Our target is a bacterial DUF2442 domain-containing protein.

Here is its sequence: MYWDVVEARVVDHLEFMVTFADGLTGRVRMLPSHLRGVFEKLQEPAVFSQLSVVDGFVSWPGELDLAPDAMYDEIKQNGVWVLS

And here is the starting minibinder: SLTLEVLEKLGFEKVARRLGYSPKDIVPRLVREGENWILKVYIRNVRFYVVLNENGRIIEIDVAAKDRDKVDLSIRLLRERAGDKVKYYPFYEN

A model of the two together, with the target as the first chain:
Amino acid sequence: MYWDVVEARVVDHLEFMVTFADGLTGRVRMLPSHLRGVFEKLQEPAVFSQLSVVDGFVSWPGELDLAPDAMYDEIKQNGVWVLS
Amino acid sequence: SLTLEVLEKLGFEKVARRLGYSPKDIVPRLVREGENWILKVYIRNVRFYVVLNENGRIIEIDVAAKDRDKVDLSIRLLRERAGDKVKYYPFYEN
């Protein structure tokens, strides 16, 4: 799909750049309010930095992932996706 | 299996149908997370994280999707089965 993630790169704690299959590029920033439940472990930079791309989506250890279609829509519209 | 027991207990077939999908769309995966187990369930674009303690007791259910109504409906249905002593976290991805 054109919204498949092909590359992701951490640029700061809780912030990464992402490139999609169609060449769209943008930034994702996770606010502290999102770091609850299963996402709580991402508070630790060592865990956050293990971000990888798996089968077209970004993922952290434990199969924690974000929806690439939602990410694509926000980045296409705003250039950035801020998760709260 | 633990996976099938949890899926049945929580009524995921009903959840799938109420979301407008088929029970065949339910994709479960059991993952070890520290002392806990997490049953990760996909139903199309809706993701569920059922956290079980070391004794197999459900302690938390998190639901992530772009569609807020699907997140809210899912939590409502799961709470009917798992009760109010379980923690529920919605994640709206829009």
């Amino acid at each position: 799909m054109y919204w498949d993630v092909v590359e992701a790169r951490v640029v700061d704690h809780l912030e990464f750049m992402v490139t999609f299959a169609d060449g769209l590029t943008g930034r994702v920033r996770m606010l502290p309010s999102h770091l609850r439940g299963v996402f709580e472990k991402l508070q630790e930079p060592a865990v956050f930095s293990q971000l990888s791309v798996v089968d077209g989506f970004v993922s952290w250890p434990g199969e924690l992932d974000l929806a690439p279609d939602a990410m694509y829509d926000e980045i296409k519209q705003n250039g950035v996706w801020v998760l709260s | 299996s633990l996976t099938l027991e949890v899926l049945e207990k929580l009524g995921f077939e009903k959840v799938a149908r109420r979301l407008g999908y088929s029970p065949k769309d339910i994709v479960p995966r059991l993952v070890r997370e520290g002392e806990n187990w997490i049953l990760k369930v996909y139903i199309r674009n809706v993701r569920f994280y059922v956290v079980l303690n070391e004794n197999g007791r459900i302690i938390e259910i998190d639901v992530a999707a772009k569609d807020r109504d699907k997140v809210d409906l899912s939590i409502r249905l799961l709470r009917e089965r798992a009760g109010d002593k379980v923690k529920y976290y919605p994640f709206y991805e829009n």

Nothing has been measured at the bench; all structures and effects on binding are computed predictions.

We begin by changing the binder's glutamate 93 to leucine, in a loop where the glutamate rests against the target's Trp81. This leaves the predicted hold on the target far looser than in the starting design. The variant has no reliably modelled binding position, so we have no contacts to interpret. Perhaps a purely hydrophobic side chain is poorly suited to this end of the chain.

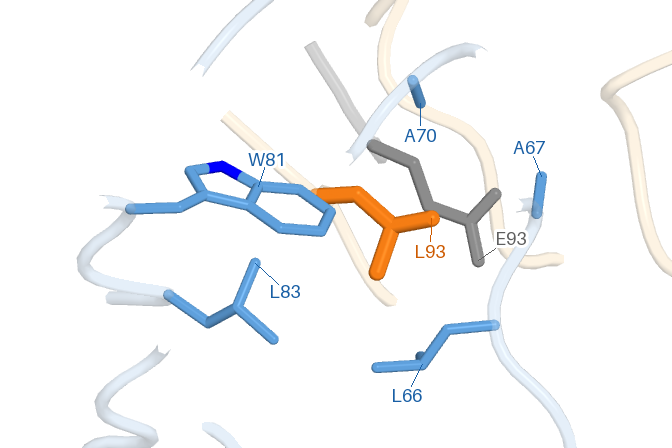
Glutamate 93 to leucine, with the old side chain in gray, the new one in orange, and target residues including Ala67 and Trp81 in blue. These views use one predicted model apiece and draw its polar contacts as dashes; the text follows the consensus of the predictions, so the two can differ.

Next we change tyrosine 42 to arginine, on the binder's second strand, where the tyrosine only grazes the target's Asp65. The binder bearing arginine is predicted to outperform the starting design by a wide margin, and it becomes the current lead. Arg42 forms a salt bridge with Asp65, joining the binder's Lys40 and Arg47 around that carboxylate. The charge pairing probably drives the gain, though the binder's Tyr49 and Ala64 also settle against the target's Phe39.

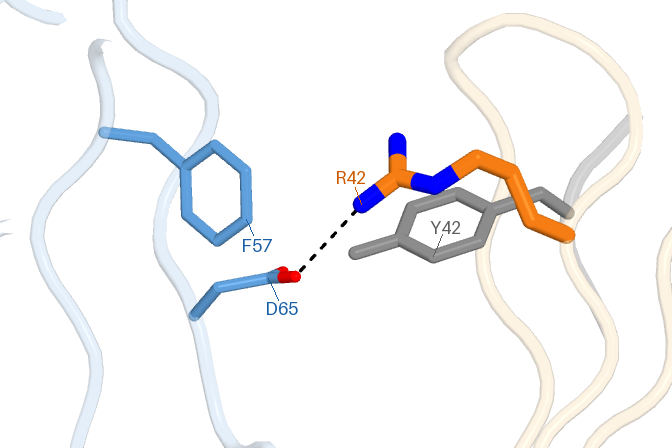
Tyrosine 42 to arginine, beside the target's Phe57 and Asp65.

On the fifth strand, we change phenylalanine 91 to tryptophan. The phenylalanine lies against the target's His34, Phe39 and Leu66. Modelled binding deteriorates sharply. The tryptophan keeps those neighbours and also reaches the target's Met30 and Leu35, while the binder's Ala64 loses touch with Phe39. The larger ring may disturb the surrounding fit, so touching more of the target need not help.

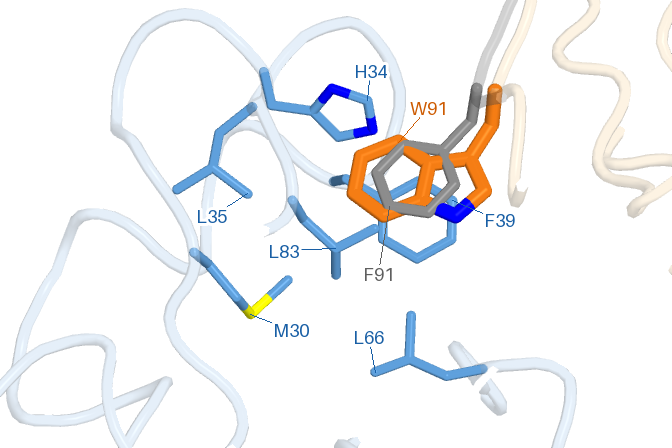
Phenylalanine 91 to tryptophan, among the target's Met30, His34, Leu35, Phe39 and Leu66.

Now take tyrosine 49 to valine, on the third strand. The tyrosine contacts the target's Val38, Phe39 and Leu64 and hydrogen-bonds to the backbone of its Glu63. Should we make this change, recognition of the target is expected to deteriorate greatly. The binder can no longer be placed with any certainty. Valine is hydrophobic, but it is probably too short to cover this patch, and its side chain cannot supply the hydrogen bond.

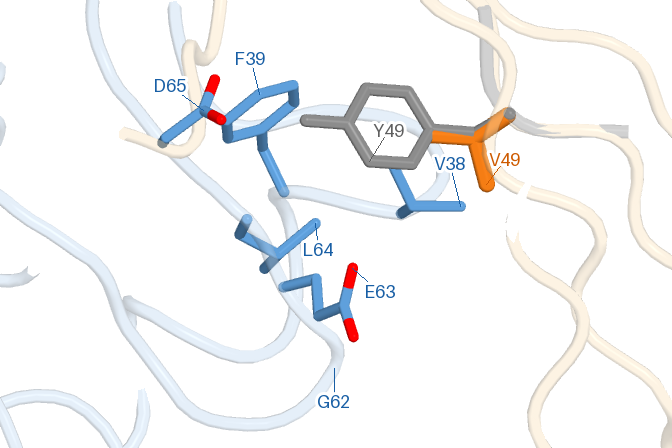
Tyrosine 49 to valine, with the variant laid onto the earlier design's pose near the target's Val38, Phe39, Glu63 and Leu64.

We return to the binder ring that meets the target's His34, Phe39 and Leu66, and change phenylalanine 91 to histidine. For this change, the prediction is much stronger binding, so His91 joins Arg42 in the current lead. The histidine retains only the contact with Phe39, and the binder's Tyr49 and Ala64 lose interactions too, so the contacts don't explain the gain. A smaller, more polar ring may simply be easier to accommodate.

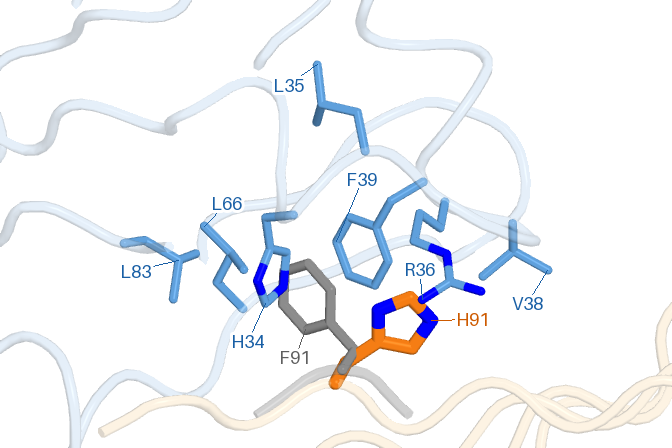
Phenylalanine 91 to histidine, near the target's His34, Phe39 and Leu66.

On the first strand, we change glutamate 33 to histidine, replacing a residue that makes a salt bridge with the target's Lys41. This yields a binder predicted to grip about as firmly as the current lead, and we keep the glutamate. The histidine lies against Lys41 without the salt bridge. Either that ion pair contributes little, or the new packing makes up for it.

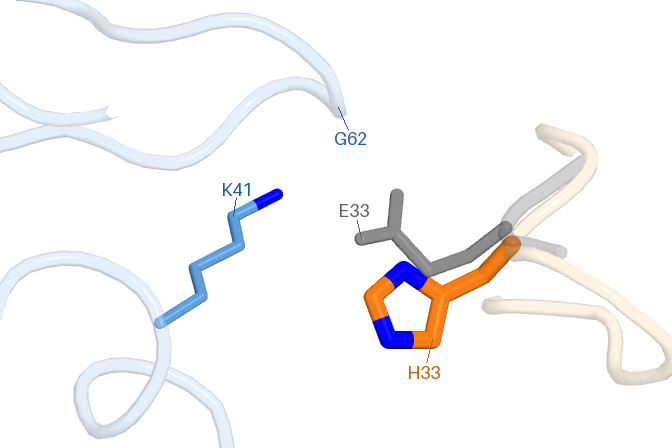
Glutamate 33 to histidine, with the target's Lys41 and Gly62.

Now we change histidine 91 to aspartate, where the binder's histidine leans on the target's Phe39. That leaves the computed hold far looser, and no dependable arrangement of the complex emerges. Aspartate offers no ring to pack, and moving its charge out of water toward a hydrophobic surface is probably costly. Being small and polar appears insufficient here.

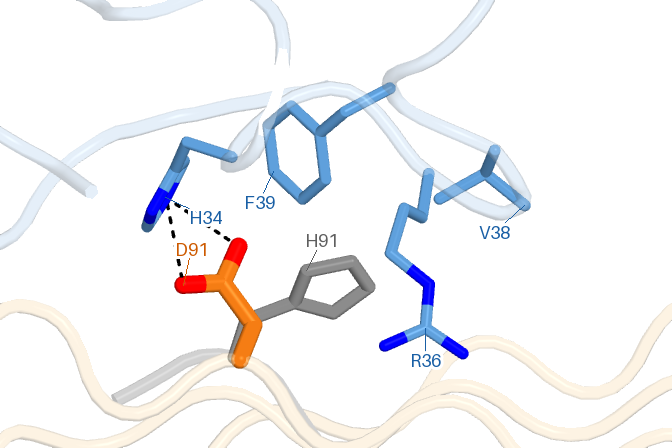
Histidine 91 to aspartate, near the target's His34, Arg36, Val38 and Phe39.

On the fourth strand, we change aspartate 62 to proline. The aspartate sits against the target's Gly37 and Val38, hydrogen-bonding to the backbone of the latter. The proline variant is predicted to underperform the current lead badly. It still touches Val38, but the hydrogen bond disappears, as does one from the binder's Glu60 to the same residue. Proline also lacks a backbone amide hydrogen, so it may distort the strand.

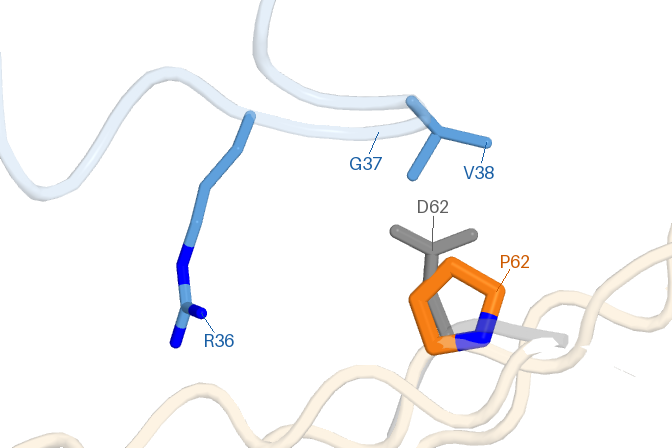
Aspartate 62 to proline, alongside the target's Arg36, Gly37 and Val38.

Next comes arginine 42 to glutamate. In the current lead, this arginine contacts the target's Phe57 and pairs with its Asp65. Predicted binding deteriorates severely. The glutamate puts a negative charge close to Asp65, and the binder's Asn45 and Arg47 lose nearby contacts. Repulsion is the likely cause, which fits the order at this position: positive arginine, then neutral tyrosine, with negative glutamate also far behind arginine.

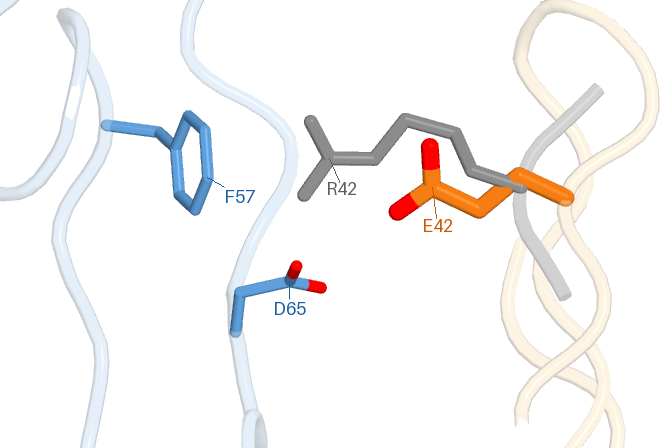
Arginine 42 to glutamate, beside the target's Phe57 and Asp65.

Consider tyrosine 49 to tryptophan. At this stage the tyrosine touches the target's Val38 and Leu64 and hydrogen-bonds to both the backbone and side chain of its Asp65. If we make the change, recognition is expected to improve, and we carry Trp49 into the current lead. The tryptophan spans the target's Val38, Phe39 and Leu64 and hydrogen-bonds to the backbone of its Glu63. A broader ring that can still donate a hydrogen bond seems to outweigh the lost bonds to Asp65.

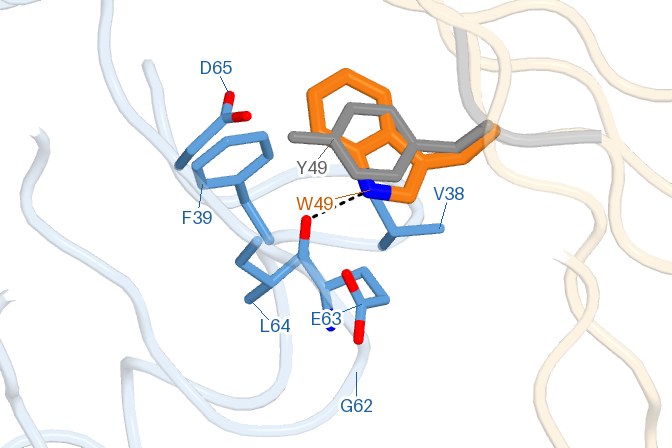
Tyrosine 49 to tryptophan, with the target's Val38, Phe39, Glu63, Leu64 and Asp65.

Back in the loop, we change glutamate 93 to lysine. The glutamate now hydrogen-bonds to the backbone of the target's Ala67, besides touching its Trp81. Here the prediction is essentially unchanged binding, so the glutamate stays. The lysine merely brushes the target's Ala70, Trp81 and Leu83, while the binder's Arg42 and Asn45 gain contacts that may compensate. Apparently the negative charge itself is not essential.

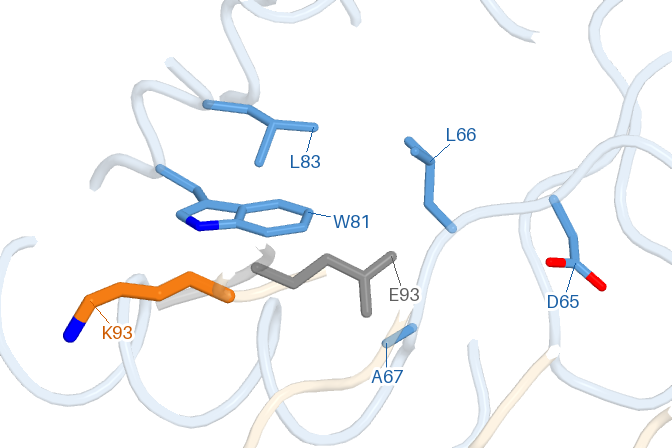
Glutamate 93 to lysine, near the target's Ala67, Trp81 and Leu83.

Starting from those same contacts with the target's Ala67 and Trp81, we change glutamate 93 to tyrosine. The resulting binder is modelled to grip less firmly. Yet the tyrosine lies against the target's Ala67, Ala70, Trp81 and Leu83, and its backbone hydrogen-bonds to Trp81. These local contacts don't account for the decline, although the binder's Lys66 does come away from Ala70.

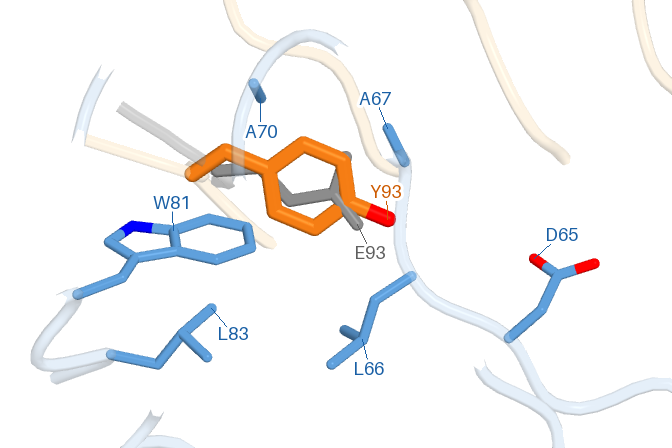
Glutamate 93 to tyrosine, among the target's Ala67, Ala70, Trp81 and Leu83.

On the fourth strand, we change glutamate 60 to leucine. The glutamate touches the target's Gly37 and hydrogen-bonds to the backbone of its Val38. This leaves the predicted hold about as it was, and the change is not kept. Leucine preserves the Gly37 contact without the hydrogen bond, suggesting that this bond is dispensable or is offset by new packing from the binder's Ile38 and Trp49.

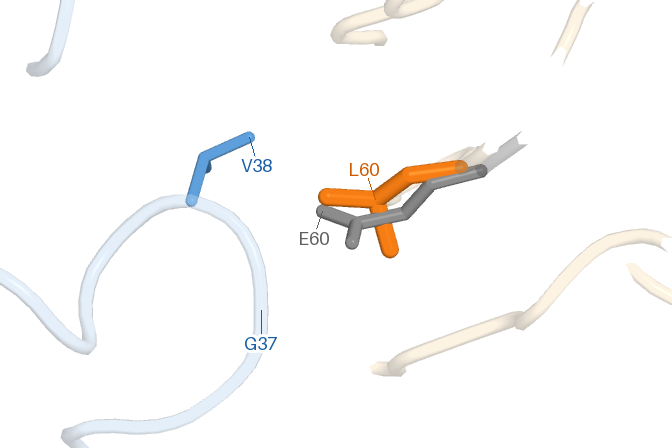
Glutamate 60 to leucine, beside the target's Gly37 and Val38.

Now we change arginine 29 to lysine, on the first strand, where the arginine lies along the target's Glu63 and forms a salt bridge with it. The lysine variant is predicted to perform like the current lead, which keeps its arginine. Lysine reproduces both interactions, so either long, positive side chain seems adequate.

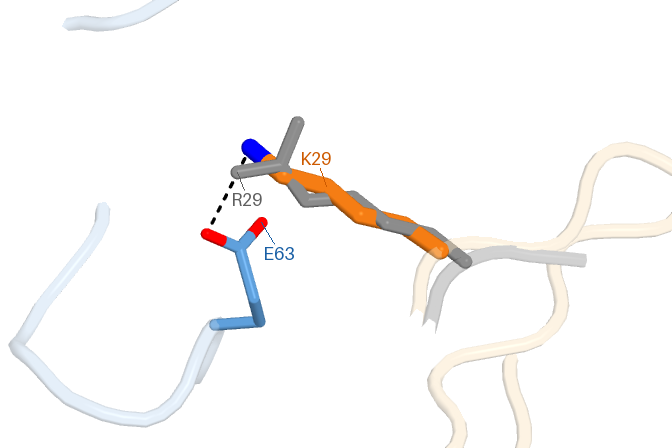
Arginine 29 to lysine, with the target's Glu63.

We make the same exchange on the third strand, arginine 47 to lysine. This arginine forms a salt bridge with the target's Asp65 and rests on its Ala67. Computed binding deteriorates steeply. The lysine keeps the salt bridge and even hydrogen-bonds to the backbone of Asp65, but it leaves Ala67, and the binder's Lys66 loses its contact with the target's Ala70. Arginine's reach and flat guanidinium group may provide a fit that charge alone cannot.

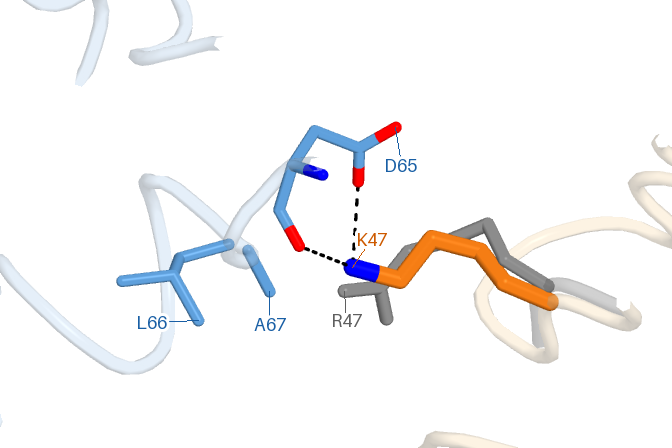
Arginine 47 to lysine, alongside the target's Asp65, Leu66 and Ala67.

Next is aspartate 62 to tyrosine, replacing the residue that touches the target's Gly37 and Val38 and bonds to the Val38 backbone. With this change, recognition is expected to deteriorate. The tyrosine touches both residues, but the hydrogen bonds from the binder's positions 62 and 60 are lost. Proline loses the same bonds, which suggests that this target loop favors a compact hydrogen-bond acceptor.

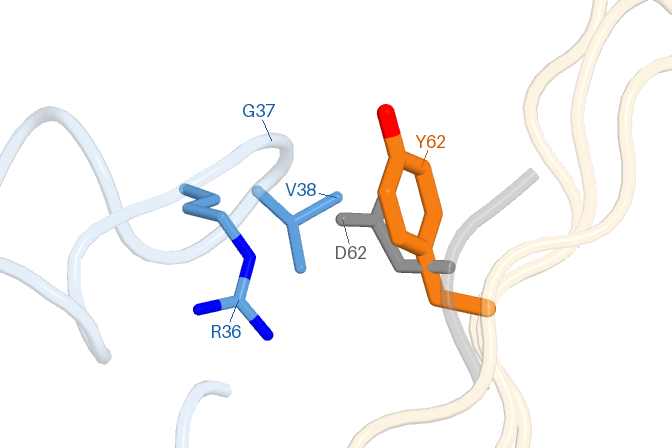
Aspartate 62 to tyrosine, with the target's Arg36, Gly37 and Val38.

We then change glutamate 93 to aspartate, shortening the side chain that reaches the target's Trp81 and Ala67 backbone. The prediction is weaker binding than the current lead's. Aspartate still touches Trp81 but drops the hydrogen bond, and the binder's Lys66 again parts from the target's Ala70. Since lysine is tolerated without that bond, length combined with a charged tip may matter more than the bond itself.

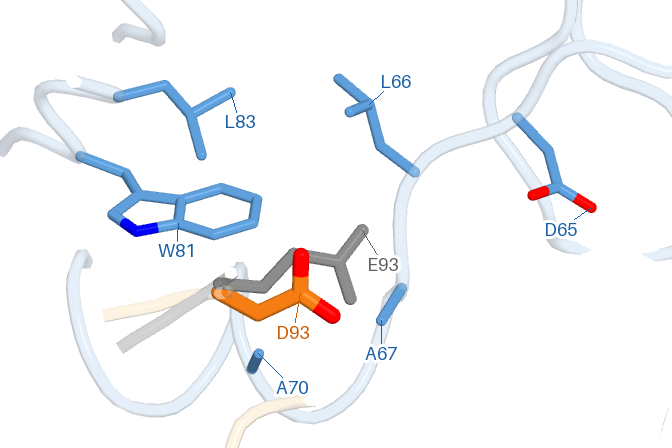
Glutamate 93 to aspartate, near the target's Ala67, Ala70 and Trp81.

On the fifth strand, we change tyrosine 89 to tryptophan, where the tyrosine lies over the target's Arg36 and Gly37. This gives a binder expected to grip about as firmly, so the tyrosine remains. Tryptophan covers the same residues, and its extra surface apparently adds little.

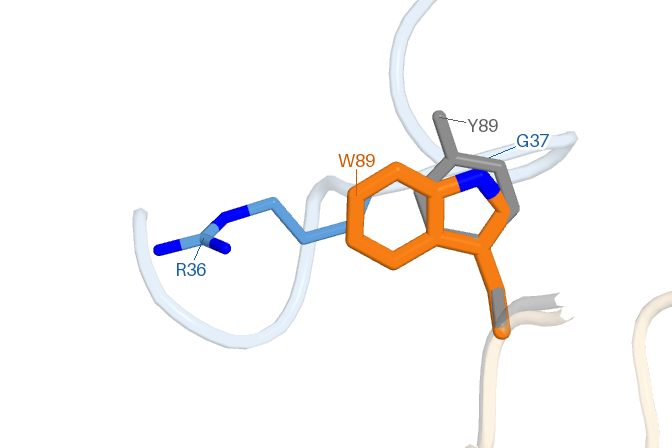
Tyrosine 89 to tryptophan, beside the target's Arg36 and Gly37.

The best design overall carries tyrosine 42 to arginine, phenylalanine 91 to histidine and tyrosine 49 to tryptophan. It is predicted to bind far better than the starting design, and its interface is modelled with confidence.

Its sequence is: SLTLEVLEKLGFEKVARRLGYSPKDIVPRLVREGENWILKVRIRNVRFWVVLNENGRIIEIDVAAKDRDKVDLSIRLLRERAGDKVKYYPHYEN

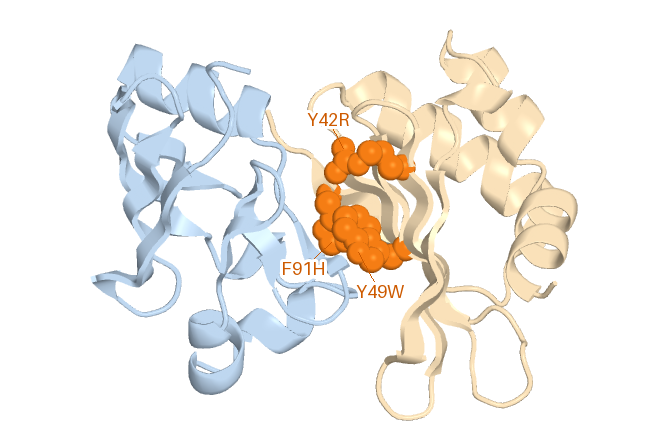
The whole final complex, with the target in pale blue, the binder in pale orange, and side chains that differ from the start as orange spheres.

So what does this target want? The predictions favor positive charge around its Glu63 and Asp65, supplied by the binder's Arg29, Lys40, Arg42 and Arg47. Lysine serves at binder position 29 but is costly at 47, and glutamate is to be avoided at 42. Over the target's hydrophobic Val38, Phe39 and Leu64, they favor a large aromatic residue at binder position 49, with tryptophan ahead of tyrosine and valine far behind. At binder position 91, next to the target's His34 and Phe39, they prefer histidine to bigger rings or aspartate.

The predictions also favor aspartate at binder position 62, bonding to the target's Val38 backbone, over proline or tyrosine. Binder position 93 does best with a long, charged side chain of either sign, and less well with leucine, tyrosine or aspartate. Binder positions 33, 60 and 89 each tolerate the one alternative tried, so that is where the predictions leave some room to vary.